User: The target is the bacterial long-chain acyl-CoA thioesterase tesC.

Target sequence: MKKQVYTYPITIKEVYLDLYGHVNNATYLTLFEEARWDLSNQNGYGVEKIKETGQGPVILEVTMRFLKELRLRDKINIETSVVSYEKKIGKLLQKMVRESEICCTAEFTIGLFDLKERKLIPPTPEWLKVIGYSVET

Starting minibinder: SSDRDTRPYEKDGRYFVQIRQRAAALEAEFEKLMKEALALLSGHDLYNREVRFRPHYDEDDDLITVFMTVSRN

In silico complex, binder last:
């Protein structure tokens, strides 16, 4: 198994904050989602591709860990990588990293979903390539 | 319940939120409802906490239930 790590840089902005100057809890998921869309769009699997194929990602479970506070003007990288993909089920890991410090993690259980049949399908080679997951031959 | 009962509750030192909603595209709603569940904990300190989300789909009723559990790391 070979892992590729996608990086999405973000600076923490005022609009992300609650009244106490902390990143709003729900905004952590929004920023993680933005990073995943950026990856998908860069690799040609955006909204138009999902419409064309009738196939798109689905999230089946999420575990988040809140480790360090993010503050206004913090410069972070959201790192995204596929940890594993067995049959129809993949594990994707995202981390919010400030310099070398991991501030938040999210592990997603994911799959490729056929929107018409409303069921999980095995990953296509194109989908695996998009998410940066490759199997050594 | 046919309503969106989003009131958090505590059991065994853990904090739980359950959101149940009708949706035409149940899979597309999971991430939205996760954000809503986290928003219900606005003002709560989640640092040093683990938050887990799981969906349950009821296709017969076009309902999704999102379970959120907050515990210590």
């Amino acid at each position: 198994m070979k892992k590729q790590v996608y990086t999405y840089p973000i600076t923490i902005k005022e609009v992300y904050l609650d009244l106490y100057g902390h990143v709003n809890n729900a905004t952590y998921l929004t920023l993680f989602e933005e990073a995943r869309w950026d990856l998908s769009n860069q690799n040609g699997y955006g909204v138009e591709k999902i419409k064309e194929t009738g196939q798109g990602p689905v999230i089946l479970e999420v575990t988040m860990r809140f480790l360090k506070e993010l503050r206004l003007r913090d410069k972070i990288n959201i790192e995204t990588s596929v940890v594993s993909y067995e049959k129809k089920i993949g594990k994707l890991l995202q981390k919010m990293v400030r310099e070398s410090e991991i501030c938040c993690t999210a592990e997603f259980t994911i799959g490729l979903f056929d929107l018409k049949e409303r069921k999980l399908i095995p990953p296509t080679p194109e989908w695996l390539k998009v998410i940066g997951y490759s199997v050594e031959t | 319940s046919s309503d969106r009962d989003t009131r958090p509750y505590e059991k065994d030192g853990r904090y739980f939120v359950q959101i149940r909603q009708r949706a035409a595209a149940l899979e597309a709603e999971f991430e939205k409802l996760m954000k809503e569940a986290l928003a219900l904990l606005s003002g709560h300190d989640l640092y040093n906490r683990e938050v887990r989300f799981r969906p349950h789909y009821d296709e017969d009723d076009d309902l999704i239930t999102v379970f959120m559990t907050v515990s210590r790391n």

Model: The structures and binding changes here are computed by a model assessing predicted interfaces, not measured.

User: What does E31R do? In the binder's first helix, E31 forms a salt bridge with target R36 but also lies against the like-charged target E33.

Model: Predicted binding is reduced. Arginine pairs with target E33 and touches I59, but gives up the R36 bridge and brings a positive charge near that residue, which probably costs more than it gains.

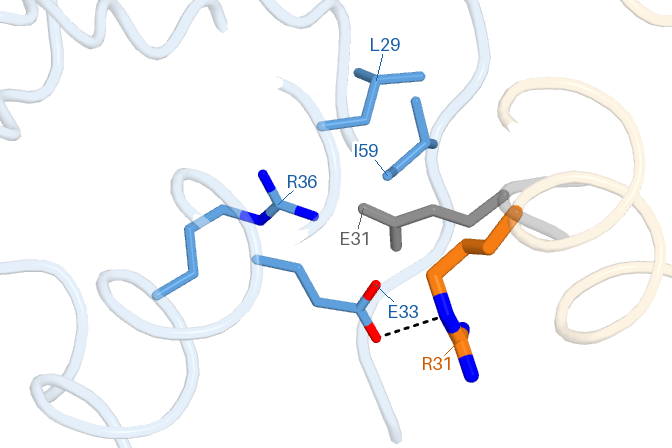
E31R near target E33 and R36, with the old side chain gray, the new one orange and target residues blue. In every panel, a dashed line is a polar contact in that particular model; only those that persist from model to model count as bonds in the text.

User: What about a neutral residue between those same target charges, E31N?

Model: This ranks worse than the start. Asparagine still touches target E33 but has no link to R36, suggesting that the salt bridge is worth more than relief from repulsion.

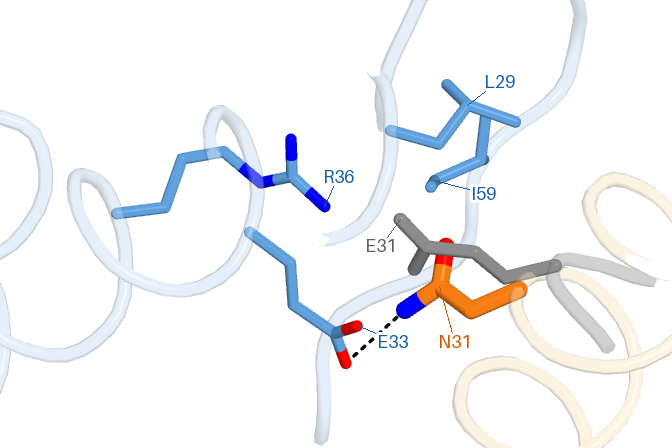
E31N with target L29, E33, R36 and I59.

User: Binder Y47, in a loop, rests against target K68. How does Y47M fare?

Model: The modelled interaction gets stronger, and this variant becomes the current lead. Methionine contacts target F66 and E69 as well as K68, perhaps because a flexible chain fits this surface better than a rigid ring. Backbone hydrogen bonds also appear from binder A24 to target R118 and from binder H44 to target N25.

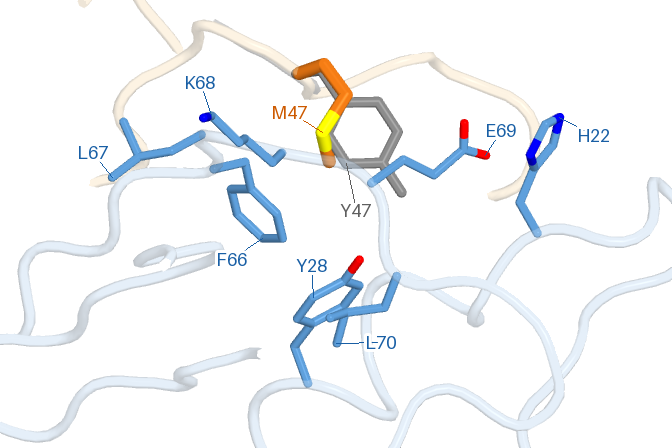
Y47M with target F66, K68 and E69.

User: What happens with L38I, R49T and E50L together? Helical L38 touches target N25, A26 and L29. On the binder's third strand, R49 makes a backbone bond to target F66, while E50 contacts target T63 and forms a salt bridge with R65.

Model: Predicted binding is about unchanged, so Y47M alone remains the current lead. I38 trades target L29 for F66 and adds a backbone bond to N25. T49 keeps its backbone bond, and L50 keeps its contacts without the salt bridge. Gains and losses may cancel.

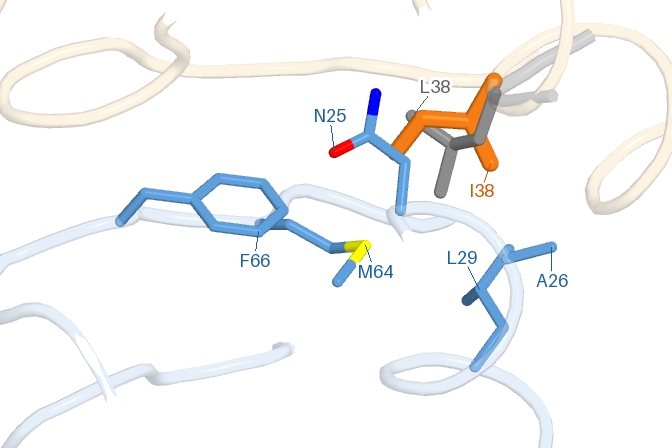
L38I with target N25, A26, L29 and F66.

User: And E27I? This helical glutamate lies against target V58 and F113.

Model: It ranks worse. Isoleucine touches the same two residues, while binder A24 loses its bond to target R118. The added hydrophobicity seems to buy nothing, and glutamate's charge may suit the nearby R118.

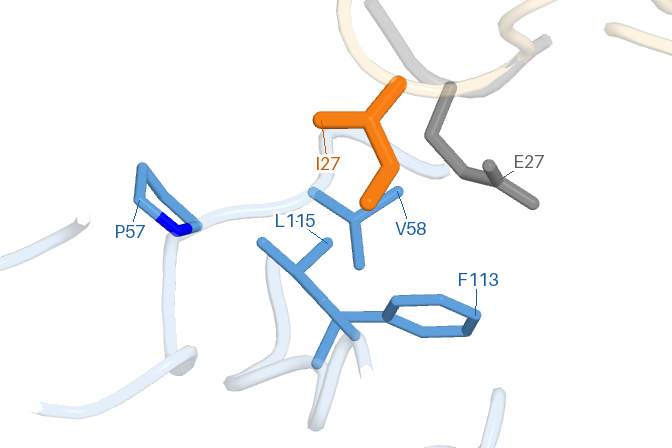
E27I with target V58 and F113.

User: Binder A25, in a loop, only grazes target R118. Does A25K matter?

Model: The ranking hardly moves, and the substitution is not kept. Lysine makes equally marginal contact, probably too little for its charge to count.

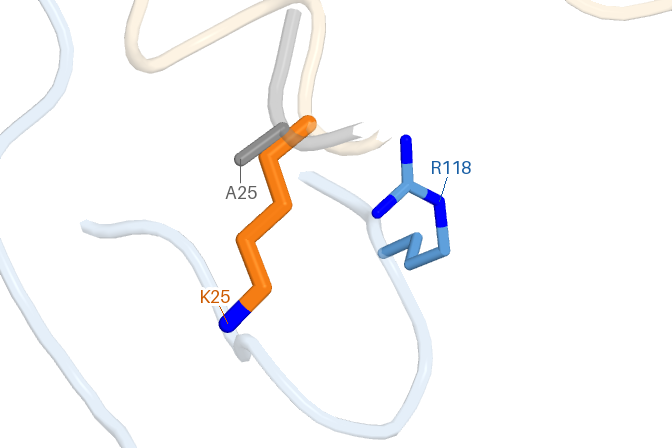
A25K with target R118.

User: Next is L41E, where the binder's helix makes a backbone hydrogen bond to target N25.

Model: Predicted binding is sharply reduced. That bond survives, but binder A24 and H44 lose theirs, and binder E27 leaves target F113. The local contact doesn't explain the drop; leucine may help hold the binder in shape.

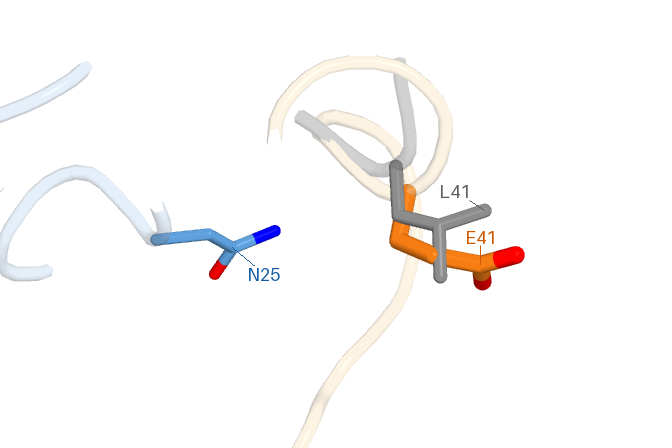
L41E with target N25.

User: What about K35E? This helical lysine lies across target L29 and T30 and forms a salt bridge with E33.

Model: The modelled interaction gets weaker. Glutamate still touches target L29 and hydrogen-bonds to T30, but attraction to E33 turns into repulsion, the likely cause.

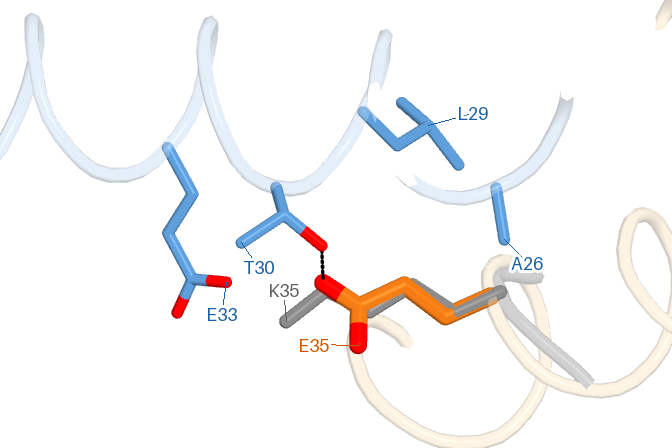
K35E with target L29, T30 and E33.

User: On the third strand, binder F53 sits against target L29, V62 and M64, with a backbone bond to V62. What does F53R do?

Model: It ranks far worse, and the model cannot place the binder reliably, so no new contacts can be described. Putting a charge into this hydrophobic patch is presumably very costly.

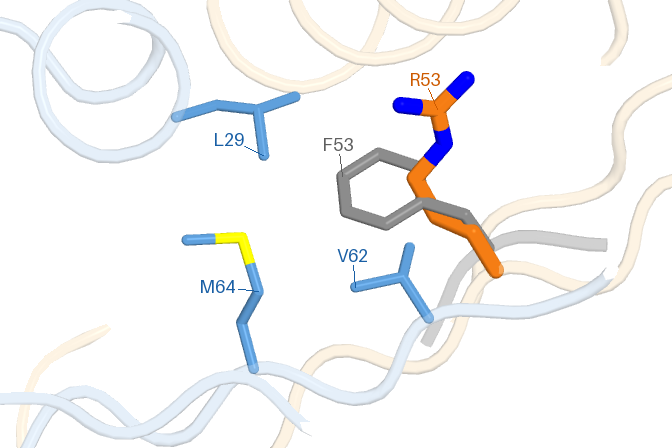
F53R with target L29, V62 and M64.

User: How about L46V, at a loop residue touching target N25 and F66?

Model: There is no clear change in predicted binding, so the current lead stands. Valine keeps both contacts while nearby ones shift, with binder S42 replacing H44 in bonding to target N25. A smaller hydrophobic residue appears sufficient.

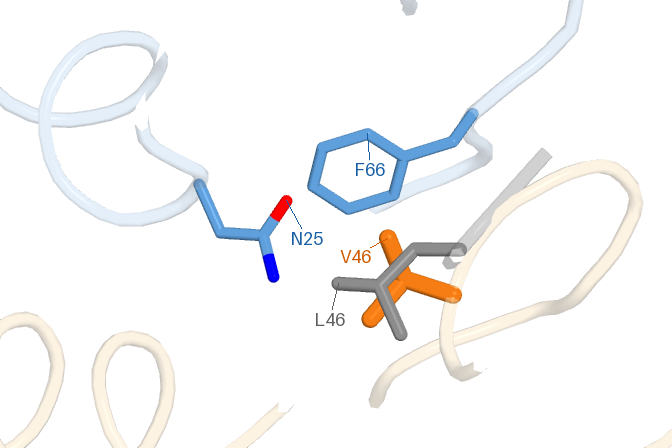
L46V with target N25 and F66.

User: Consider M34W, K35T and R54H together. In the helix, M34 touches target V62, and K35 contacts target L29, T30 and E33. On the strand, R54 forms a salt bridge with target E61.

Model: The modelled interaction gets much weaker. W34 spreads across target I59 through V62, T35 touches only target A26, and H54 has no lasting partner. Losing two salt bridges or adding tryptophan's bulk could be responsible, but the effects can't be separated.

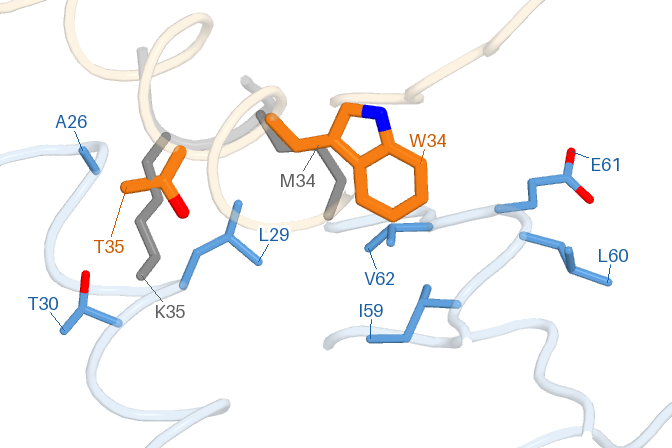
M34W and K35T with target A26, L29, T30 and I59 through V62.

User: Binder R52, on the same strand, also forms a salt bridge with target E61. What follows from R52T?

Model: It ranks about level and is not adopted. Threonine merely brushes target E61, V62 and T63. The bridge seems dispensable, possibly because binder R54 also pairs with E61.

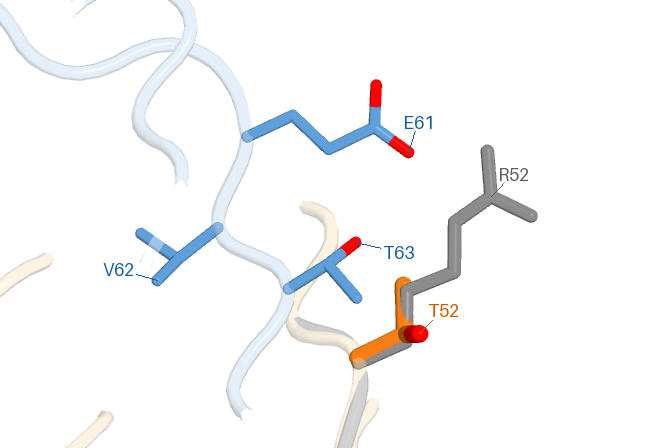
R52T with target E61, V62 and T63.

User: What about E31N now that M47 is present? Binder E31 still touches target E33 and bridges to R36.

Model: Here predicted binding is greatly reduced. Asparagine hydrogen-bonds to both target residues, while binder E27 leaves target F113 and pairs with R36. Neutral hydrogen bonds apparently cannot replace the charge at position 31.

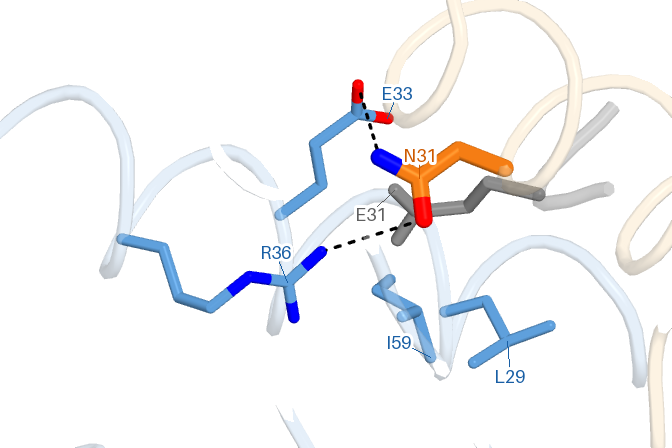
E31N with target E33 and R36.

User: And E31M, K35R and M47Q combined? Binder E31 pairs with target R36, K35 pairs with target E33, and M47 contacts target F66, K68 and E69.

Model: This variant ranks far below the current lead. M31 touches target L29, E33 and I59 but lacks the R36 bridge. R35 keeps the E33 bridge, while Q47 only skims target F66, L67 and E69. The losses at 31 and 47 are plausible causes, though neither is isolated.

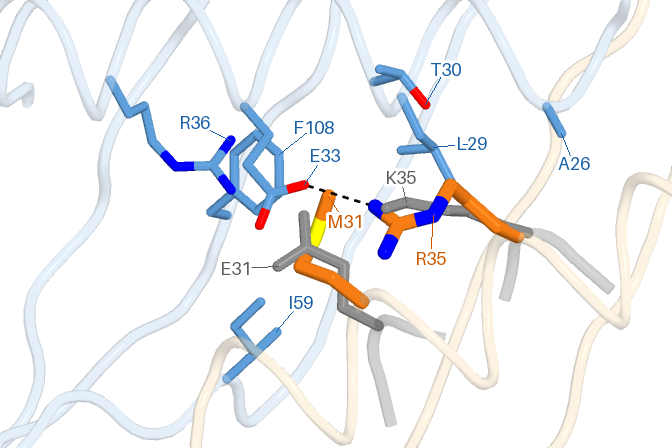
E31M and K35R with target L29, E33, R36 and I59.

User: How does E31H compare with the glutamate and its bridge to target R36?

Model: The modelled interaction weakens. Histidine contacts target L29 and E33 and hydrogen-bonds to R36. Like the other replacements here, it lacks the negative charge that R36 seems to favor.

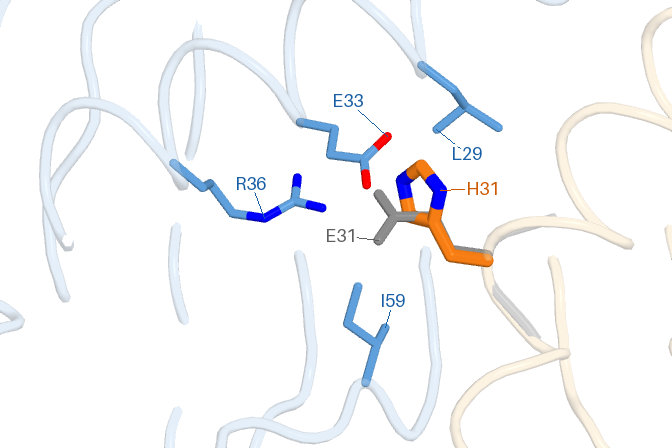
E31H with target L29, E33 and R36.

User: What of R54K, at the strand arginine that touches and pairs with target E61?

Model: Predicted binding is essentially unchanged, and the current lead keeps R54. Lysine stays against target E61 without the salt bridge, suggesting that this bridge, too, is individually expendable.

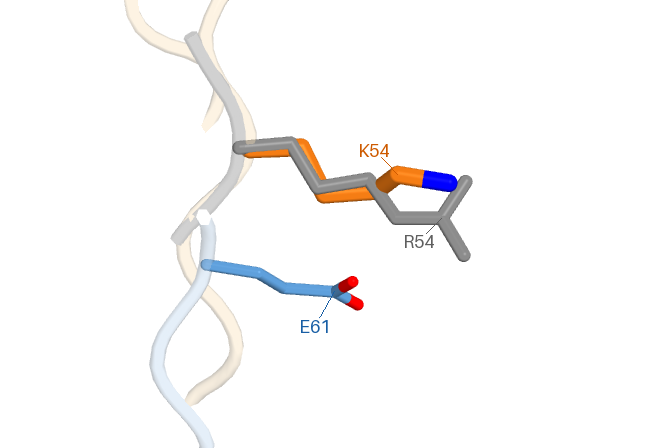
R54K with target E61.

User: Binder L26, at the start of the first helix, makes no consistent contact with the target. What does L26P do?

Model: It ranks better and joins Y47M in the current lead. Proline only grazes target R118, and binder A24 loses its bond to that residue, so contacts don't explain the gain. Proline often suits the first turn of a helix and may steady it here.

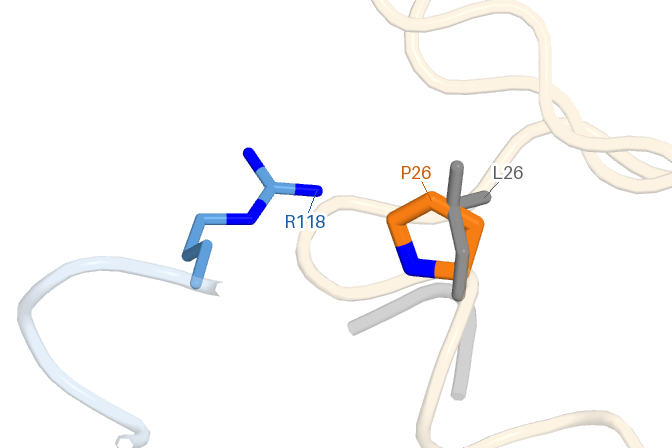
L26P with target R118.

User: What about F30I, N48G and E59K together? Helical F30 lies on target I59, L60 and E61, strand residue N48 makes a backbone bond to target F66, and binder E59, in a loop, has no regular target partner.

Model: Predicted binding is improved, and all three enter the current lead. I30 lightly touches target V58 and I59, G48 keeps the backbone bond, and K59 lies against target R118. Binder P26, E27 and M34 gain contacts with target F113, L115 and L29 respectively, although E27 loses a salt bridge to R118. A smaller residue at 30 may let the helix settle differently, but no single substitution can be credited.

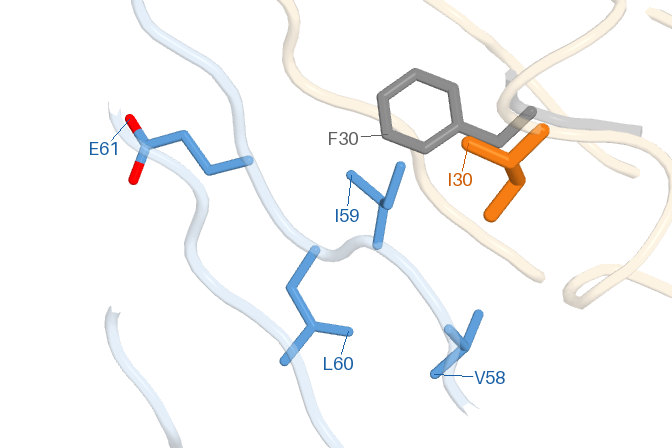
F30I with target V58, I59, L60 and E61.

User: Which design is best overall?

Model: The one carrying L26P, F30I, Y47M, N48G and E59K. It ranks far better than the start, and its interface is predicted with confidence.

Final sequence: SSDRDTRPYEKDGRYFVQIRQRAAAPEAEIEKLMKEALALLSGHDLMGREVRFRPHYDKDDDLITVFMTVSRN

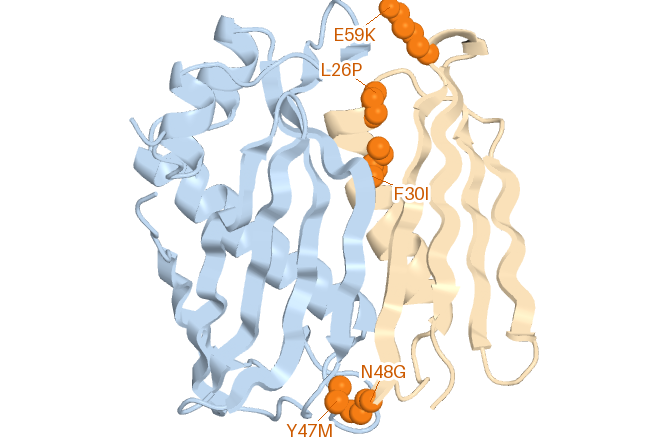
The final complex, with the target pale blue, the binder pale orange and side chains that differ from the start as orange spheres.

User: What does this target want from a binder?

Model: The predictions favor a strand and a helix working together. Binder positions 48, 49, 51 and 53 make backbone bonds to target F66, M64 and V62, with hydrophobic F53 covering target L29, V62 and M64. On the helix, M34 and L38 add nonpolar contacts, while acidic E31 and basic K35 complement target R36 and E33.

Toward the edges, the model prefers methionine over tyrosine at binder 47, proline over leucine at 26, and glutamate over isoleucine at 27. I30, G48 and K59 are supported only as a group, and binder positions 25, 46, 52 and 54 tolerate the single substitutions tried.

The predictions argue against removing the negative charge at binder 31, reversing the charge at 35, or replacing the hydrophobic residues at 41 and 53 with charged ones.